The target is a thioesterase domain-containing protein: MSTLAIESEFCLDQGFELVDHGEGWTTLACYVRARHANRHGNAHGGLLAALLDTSMGMAVRTSGRVDNLGTASLTVNYLKPARGRIAVHARVRRCGRTLAFCEAEARNGDDDVVATASAVFAVAPGAV

The starting binder is a nanobody, numbered sequentially along its chain: EVQLVESGGGLVQAGGSLRLSCVASGIKSFDGPMAWYRQPPGNERDWVATIYEDQKKYADSVKGRFTVSRDNAKNTLYLQMNSLEPEDTATYYCWDIYRDIWGQGTLVTVSS

This is the structural model for those sequences.
Amino acid sequence: MSTLAIESEFCLDQGFELVDHGEGWTTLACYVRARHANRHGNAHGGLLAALLDTSMGMAVRTSGRVDNLGTASLTVNYLKPARGRIAVHARVRRCGRTLAFCEAEARNGDDDVVATASAVFAVAPGAV
Amino acid sequence: EVQLVESGGGLVQAGGSLRLSCVASGIKSFDGPMAWYRQPPGNERDWVATIYEDQKKYADSVKGRFTVSRDNAKNTLYLQMNSLEPEDTATYYCWDIYRDIWGQGTLVTVSS
């Protein structure tokens, strides 16, 4: 039985939480704190990018068929300022032997989409 | 404010059927993963079923008897429960996984 968990100290230090996952998808959350915010109280774009990237990268790992070797590209569209609890839903669109293609979106507590993202990950067939 | 409200619970005899509904309100789209959990009296909350797009997964204890479905136009999640057994007695909760929001539950009692 494989257990999916957030392992990066960077991600854990930011308070990223894995809410749930299934085959080809994850949901993560993070509360935006003062230390995450710019001078206007909104989440730094880098925090959102990290949350989106982590969510998509973990979704790749949900198959058990590939190792995620790292992000090859990440594109983020920032749609609204982000505050409070931010939840990200991520999903795998294609996963081959060498590349995985993912999409994600982030929402705030008012159910507004605050950011969207797409990413490509380098992958290899899973060792275990 | 986003809310989930379950309904359809009640008293049913073993072998019978019930259909539970979970209606979401205050959401801007009803498209993420959703689940049913149940909490038998005096016990912890147990996973029952999850639905996301065309994926449906079930706990072993309910496979073949329960069916999860959704109607995105009505913002409604369903659980069809057939061949009910006394061990299915529990409060049933829906969970919007993406938003991490739970309903308040609907009680199902299956008598022998």
């Amino acid at each position: 039985m494989s257990t999916l968990a957030i392992e990066s100290e960077f991600c854990l230090d930011q308070g990223f939480e894995l809410v749930d996952h299934g085959e080809g998808w994850t949901t993560l959350a993070c509360y935006v704190r003062a230390r995450h915010a710019n001078r206007h109280g909104n989440a730094h774009g880098g925090l959102l990018a990290a949350l989106l990237d982590t969510s998509m990268g973990m979704a790749v790992r949900t198959s058990g068929r590939v190792d995620n070797l790292g992000t090859a590209s990440l594109t983020v569209n920032y749609l609204k300022p982000a505050r409070g609890r931010i939840a990200v839903h991520a999903r795998v669109r294609r996963c081959g032997r060498t590349l995985a293609f993912c999409e994600a979106e982030a929402r705030n507590g008012d159910d507004d989409v605050v950011a969207t993202a797409s990413a490509v990950f380098a992958v290899a067939p899973g060792a275990v | 404010e986003v809310q989930l409200v379950e309904s359809g619970g009640g008293l049913v005899q073993a072998g019978g059927s019930l259909r539970l509904s979970c209606v979401a309100s205050g959401i801007k789209s009803f498209d993420g993963p959703m689940a049913w959990y149940r909490q038998p009296p005096g016990n912890e909350r147990d996973w029952v079923a999850t639905i996301y797009e065309d994926q449906k997964k079930y706990a072993d204890s309910v496979k073949g008897r329960f069916t999860v479905s959704r109607d995105n136009a009505k913002n409604t999640l369903y659980l069809q429960m057939n061949s009910l057994e006394p061990e299915d007695t529990a409060t049933y909760y829906c969970w919007d996984i993406y938003r991490d929001i739970w309903g308040q539950g609907t009680l199902v009692t299956v008598s022998s």

All structures and binding outcomes here are computational estimates, and none has been measured.

## Variant 1: all three loops

Can P33→V, Y52→F, Y98→H and R99→L be regarded as beneficial? Binder P33 and Y52 rest on target W25 and H89, with Y52 hydrogen-bonding to H89. Binder Y98 lies across target A87, V88, H89, E105 and R107, hydrogen-bonding to E105, while R99 forms a salt bridge with target D111.

Prediction: No, they are strongly detrimental. No reliable pose emerges, perhaps because several polar contacts are disrupted at once.

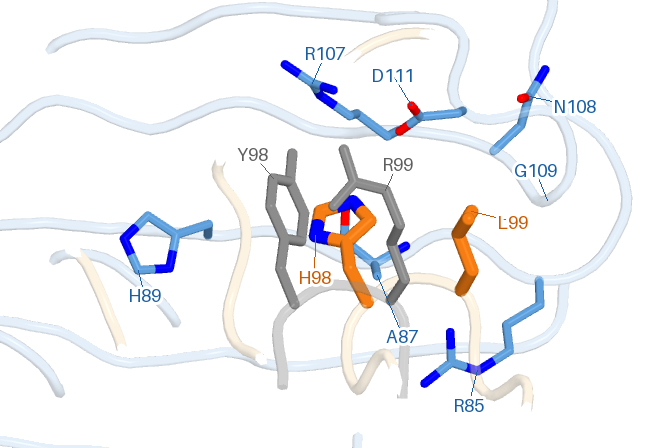
Y98→H and R99→L near target H89, R107 and D111, with old side chains gray, new ones orange and target residues blue. Here and below, any dashes link polar atoms that lie close in one sampled model; the discussion ignores those that don't recur across predictions.

## Variant 2: CDR1 and CDR2

What's the likely effect of I27→V, S29→F and Y52→T? Binder I27 and S29 only graze the target, around D111, whereas Y52 sits against target W25 and H89.

Prediction: Likely a large loss in binding. The model cannot place the binder with confidence. Threonine keeps a hydroxyl but probably lacks the reach and flat face that let tyrosine meet those two rings.

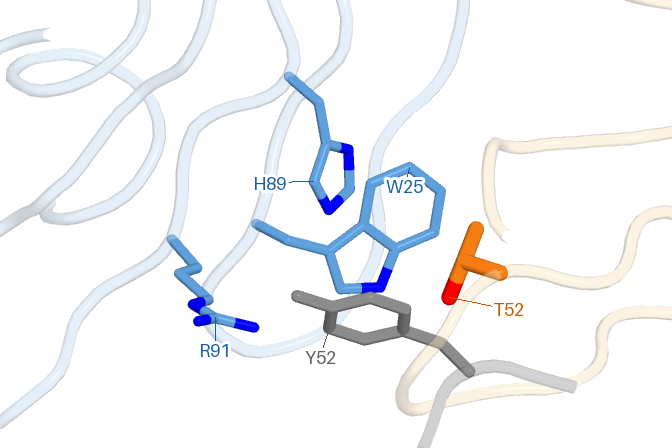
Y52→T beside target W25, H89 and R91.

## Variant 3: two charged residues

Do E53→D and R99→N make the nanobody bind better? Binder E53 pairs with target R91. Binder R99 pairs with target D111 but also sits near the like-charged R107.

Prediction: No, it binds far worse, with no dependable pose. Shortening two salt-bridging side chains together, and neutralizing one, may be too much in this background.

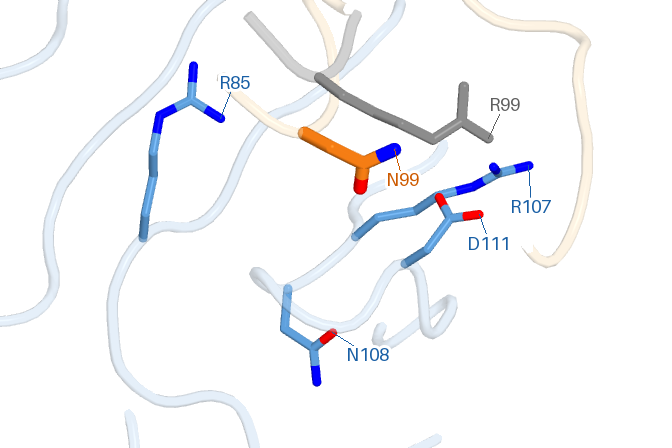
R99→N near target R85, R107 and D111.

## Variant 4: two tyrosines and an aspartate

Is it true that D31→N, Y52→R and Y98→L would leave binding unaffected? Binder D31 has no steady contact, while the tyrosines both touch target H89.

Prediction: No, binding would drop sharply, and the pose becomes uncertain. Arginine at binder position 52 may be unwelcome so near target R91, though the three replacements cannot be separated.

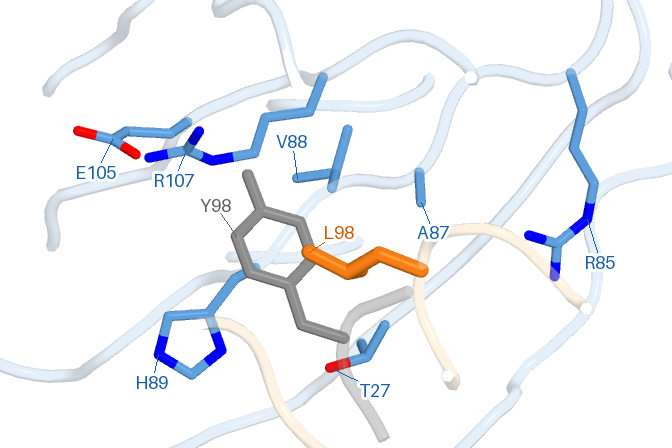
Y98→L among target A87, V88, H89, E105 and R107.

## Variant 5: mostly CDR2

Can D31→T, T50→S, Y52→W and E53→V be regarded as beneficial? Binder D31 is free of the target and T50 brushes target W25. Binder Y52 engages target W25 and H89, and E53 engages R91.

Prediction: No, they are highly detrimental. No convincing complex forms. Tryptophan is aromatic but may fit the tyrosine's space poorly, and valine cannot form a salt bridge.

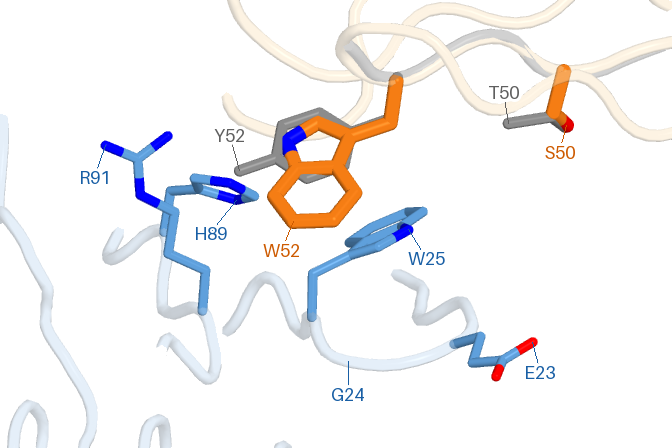
Y52→W and T50→S near target W25, H89 and R91, overlaid on the earlier pose.

## Variant 6: charges and a proline

What's the likely effect of D31→K, Q55→E, I97→P and Y98→L? Binder D31 has no partner, and Q55 hydrogen-bonds to the backbone of target E23. Binder I97 rests on target D20 and W25, and Y98 on the patch around H89.

Prediction: Likely a steep loss in binding, with no settled pose. One possible cause is that binder E55 brings a negative charge toward target E23.

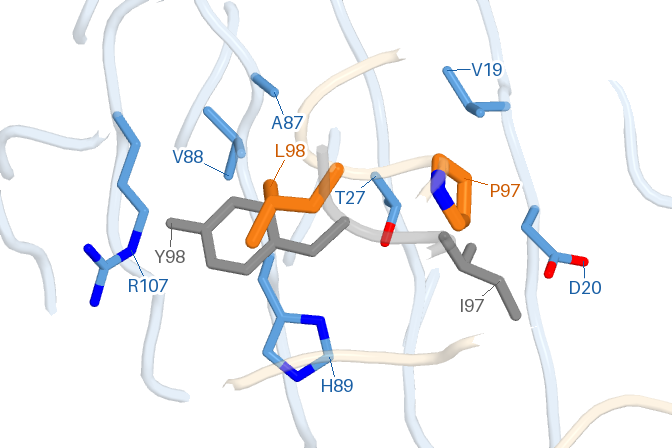
Y98→L and I97→P near target D20, T27, A87 and H89.

## Variant 7: around target H89

Do P33→F, Y52→L, E53→T and Y98→R improve binding? Binder P33, Y52 and Y98 all touch target H89, and E53 pairs with target R91.

Prediction: No, binding is much worse. The binder finds no clear position. Phenylalanine may crowd the proline's spot, and the new arginine would neighbor target R107.

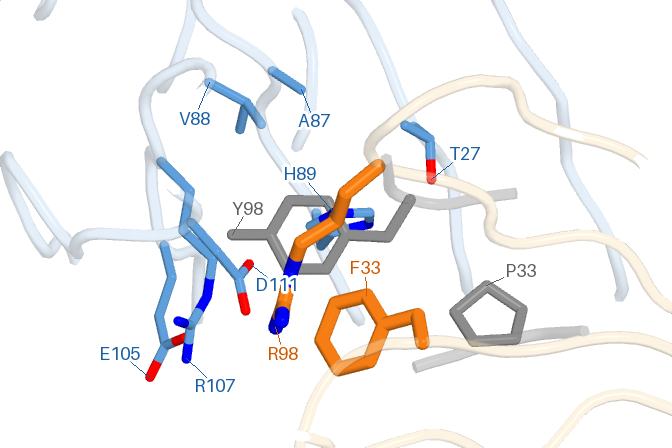
Y98→R and P33→F near target H89, E105 and R107.

## Variant 8: moving an acid

Would I27→L, E53→G and Y98→E leave binding unaffected? Binder I27 skims target D111, E53 pairs with target R91, and Y98 covers target A87 through H89.

Prediction: No, binding would fall a long way, and the placement is unreliable. Glycine gives up the salt bridge, while glutamate probably suits neither nonpolar target A87 nor acidic E105.

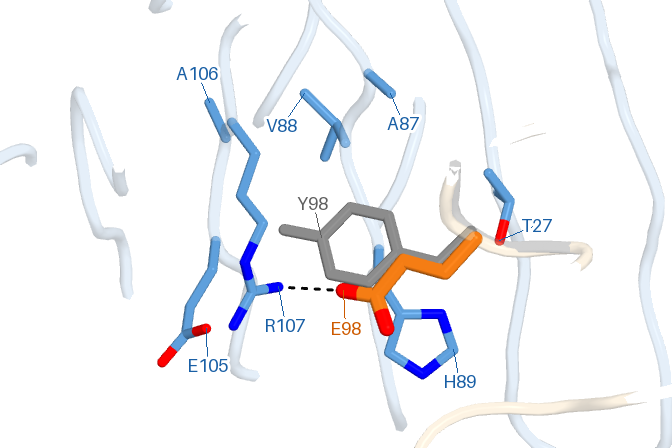
Y98→E among target A87, H89, E105 and R107.

## Variant 9: the acidic edges

Can K28→D, Q55→Y and W95→R be regarded as beneficial? Binder K28 touches target D111 and forms a salt bridge with D112. Binder Q55 bonds to the backbone of target E23, and W95 lies on target V19 and D20.

Prediction: No, they are very detrimental. No credible pose remains. Aspartate would plausibly be repelled by the target's acidic loop, and arginine may cover target V19 less well than tryptophan.

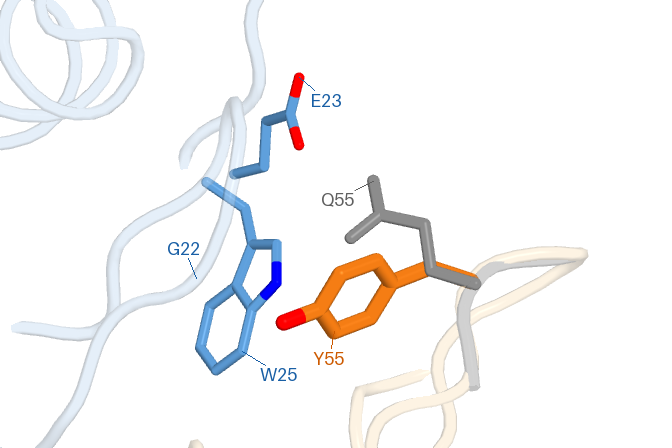
Q55→Y near target G22, E23 and W25, overlaid on the earlier pose.

## Variant 10: smaller polar groups and a methionine

What's the likely effect of D31→S, Y52→S, Q55→N and D100→M? Binder D31 makes no lasting contact, Y52 meets target W25 and H89, and Q55 reaches target E23. Binder D100 touches target V19 and pairs with R85.

Prediction: Likely a major loss in binding, leaving the pose unresolved. The shorter CDR2 side chains may fall short of their partners.

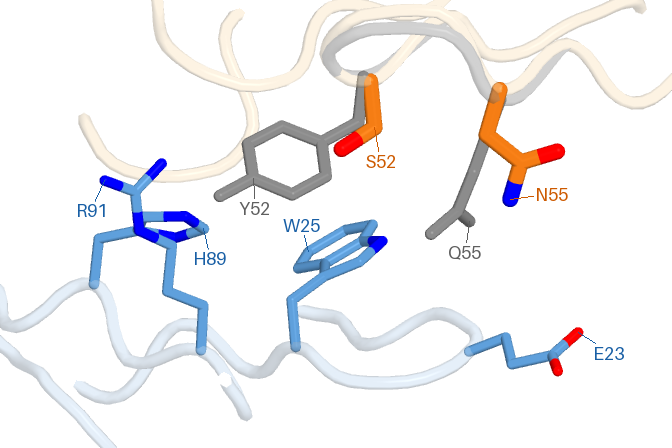
Y52→S and Q55→N near target E23, W25 and H89, overlaid on the earlier pose.

## Variant 11: removing charges

Do D31→Y, E53→L, Y98→Q and R99→L strengthen binding? Binder D31 is unengaged, E53 and R99 pair with target R91 and D111 respectively, and Y98 spans the target strands between them.

Prediction: No, it weakens greatly, and the model settles on no arrangement. Leucines can neither pair with those charges nor offer side-chain hydrogen bonds, which may contribute.

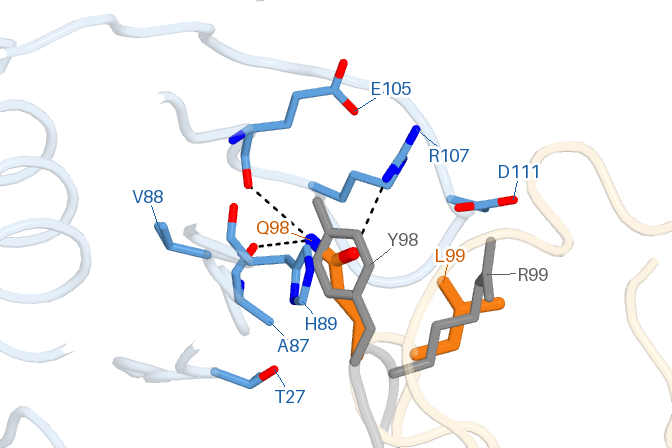
Y98→Q and R99→L near target H89, E105, R107 and D111.

## Variant 12: polar side chains

Is it true that D31→T, P33→N and I97→N would leave binding unaffected? Binder D31 sits clear of the target. Binder P33 and I97 both touch target W25, and also H89 and D20 respectively.

Prediction: No, binding would drop substantially, with no trustworthy pose. Asparagines are probably poor substitutes for hydrocarbon against the target's tryptophan.

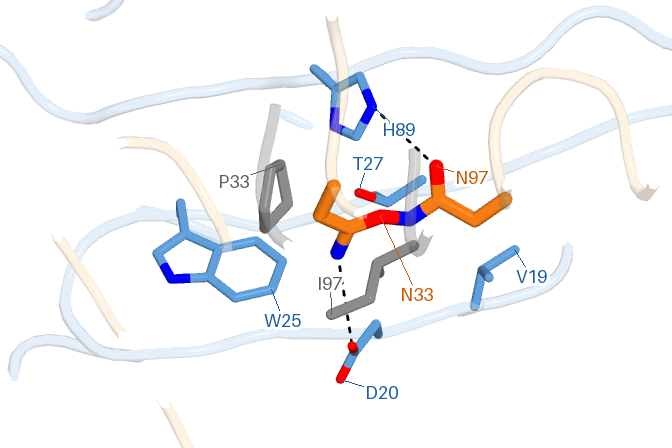
I97→N and P33→N near target D20, W25 and H89.

## Variant 13: three rings and a leucine

Can I27→Y, S29→P, Q55→L and I97→Y be regarded as beneficial? Binder I27 and S29 lightly touch target D111, and S29 also R107. Binder Q55 bonds to target E23, and I97 sits on target D20 and W25.

Prediction: No, they are severely detrimental. The docking is uncertain. Tyrosine may be too bulky at binder position 97, and leucine lacks glutamine's hydrogen-bonding group.

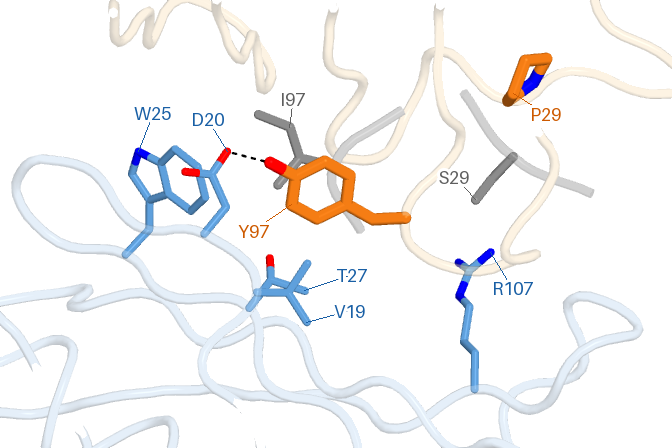
I97→Y and S29→P near target D20, W25 and R107.

## Variant 14: CDR1 alone

What's the likely effect of I27→V and G32→F? Binder I27 just reaches target D111, and G32 has no steady contact.

Prediction: Likely a gain in binding. Binder F32 now lies against target H89, E105 and R107, while V27 has no steady partner. The ring probably drives the gain by covering surface that glycine cannot, although it is not tested alone.

Elsewhere, binder I97 trades target W25 for T27, and D100 leaves target V19 to lean on R85. Binder R99 loses its backbone hydrogen bond to target R85. Both replacements join the running best.

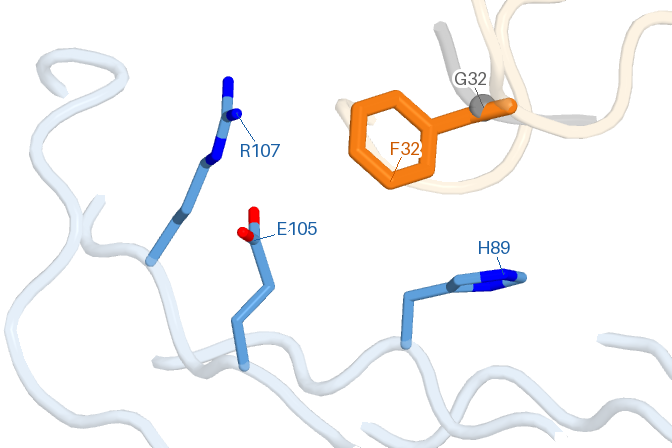
G32→F beside target H89, E105 and R107.

## Variant 15: mostly CDR3

Do S29→A, I97→P, Y98→L and R99→N improve on the running best? Binder S29 grazes target R107, and I97 touches target D20 and T27. Binder Y98 covers the H89 patch and bonds to target E105, while R99 sits between target D111 and R107.

Prediction: Yes, binding goes up. Binder L98 keeps the packing on target A87, V88, H89 and R107 but lets go of E105. Binder P97 makes a backbone hydrogen bond to target R85, and A29 has no steady contact. Binder N99 hydrogen-bonds to target R107 and the backbones of D110 and D111, plausibly relieving charge repulsion. In CDR2, T50 gains a bond to target D20 and packs against W25, to which Q55 now bonds.

All three CDR3 replacements appeared in earlier losing variants, so their value seems to depend on their company, perhaps including binder F32. All four replacements carry forward.

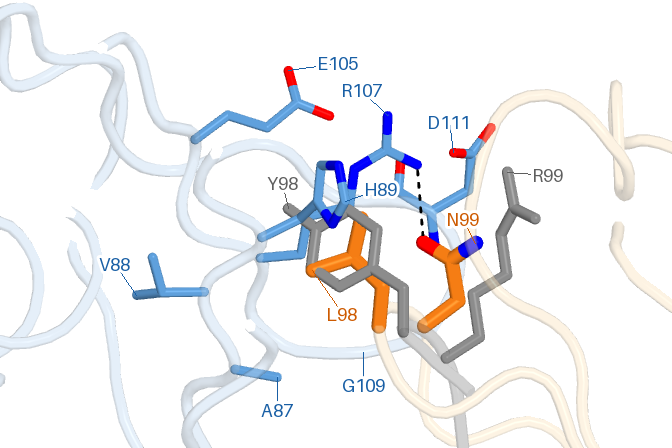
Y98→L and R99→N near target A87, H89, R107 and D111.

## Variant 16: CDR2 and the leucine

Would T50→K, Y52→T, Q55→M and L98→A leave binding unaffected? Binder T50, Y52 and Q55 surround target W25 and bond to D20, H89 and E23 respectively. Binder L98 covers target A87 through H89 and R107.

Prediction: No, binding would fall far below the running best, with no secure pose. Losing the tyrosine ring and trimming leucine to alanine probably strips away too much packing around target H89.

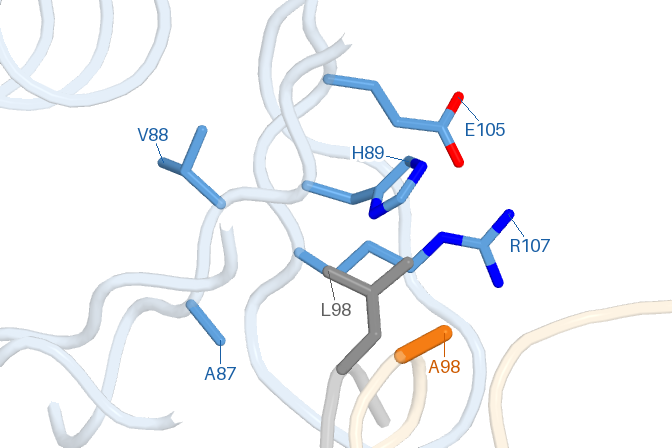
L98→A near target A87, V88, H89 and R107, overlaid on the earlier pose.

## Variant 17: three acidic residues

Can D31→N, E53→D and D100→A be regarded as beneficial? Binder D31 has no stable contact, while E53 and D100 form salt bridges with target R91 and R85 respectively.

Prediction: Yes, they are beneficial. Binder N31 hydrogen-bonds to target R107, D53 keeps the bridge to target R91, and A100 only brushes target V19 and R85. The pose shifts, and binder K28 regains its contacts with target D111 and D112. Binder F32 loses target E105, T50 its bond to target D20, and Q55 its packing on target E23.

These new contacts may outweigh the lost ones, but no single replacement can take the credit. All three are kept.

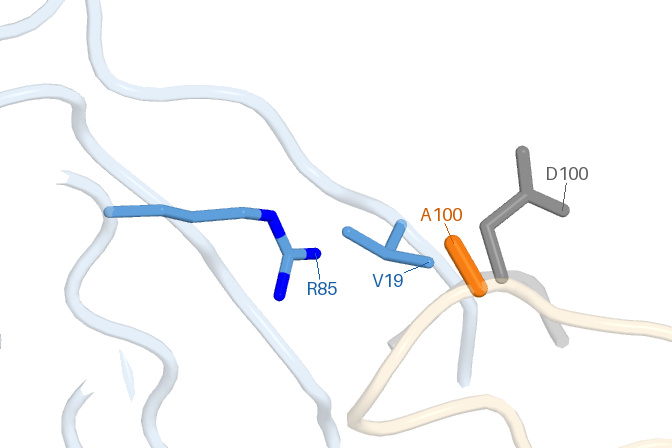
D100→A near target V19 and R85, with the old binder overlaid on the new pose.

## What the target wants

Variant 17 is the overall best, with a confidently modelled interface and far better predicted binding than the start: EVQLVESGGGLVQAGGSLRLSCVASGVKAFNFPMAWYRQPPGNERDWVATIYDDQKKYADSVKGRFTVSRDNAKNTLYLQMNSLEPEDTATYYCWDPLNAIWGQGTLVTVSS

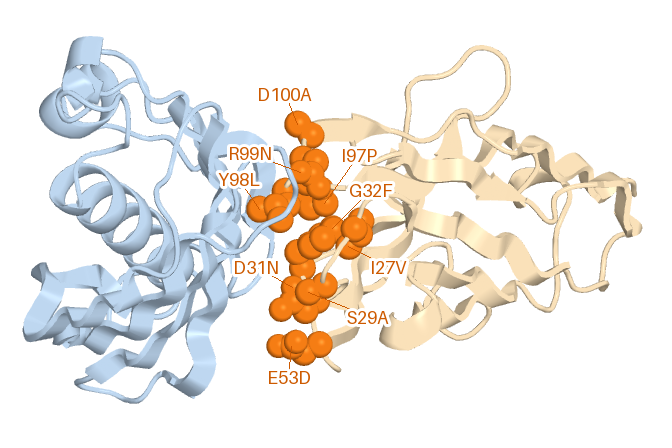
The final complex, with the target pale blue, the binder pale orange and side chains that differ from the start as orange spheres.

The predictions favor rings and compact nonpolar side chains over the target's strands. Binder P33 and Y52 cover target W25 and H89, F32 covers target H89 and R107, and W95 covers target V19. Binder P97 and L98 fill the stretch from target D20 and T27 to A87 and V88, adding backbone hydrogen bonds to T27 and R85.

Around this core, they favor matched polar groups: an acid at binder position 53 for target R91, and lysines at 28 and 57 for target D112 and E23. Target R107 takes hydrogen bonds from binder N31 and the backbone of A29.

They argue against replacing binder Y52, P33 or Q55, reversing the charge at K28, removing the acid at 53, or putting a polar or tiny side chain at 98. Every variant that does so has much weaker predicted binding, but each carries other replacements too, so these warnings remain inferences.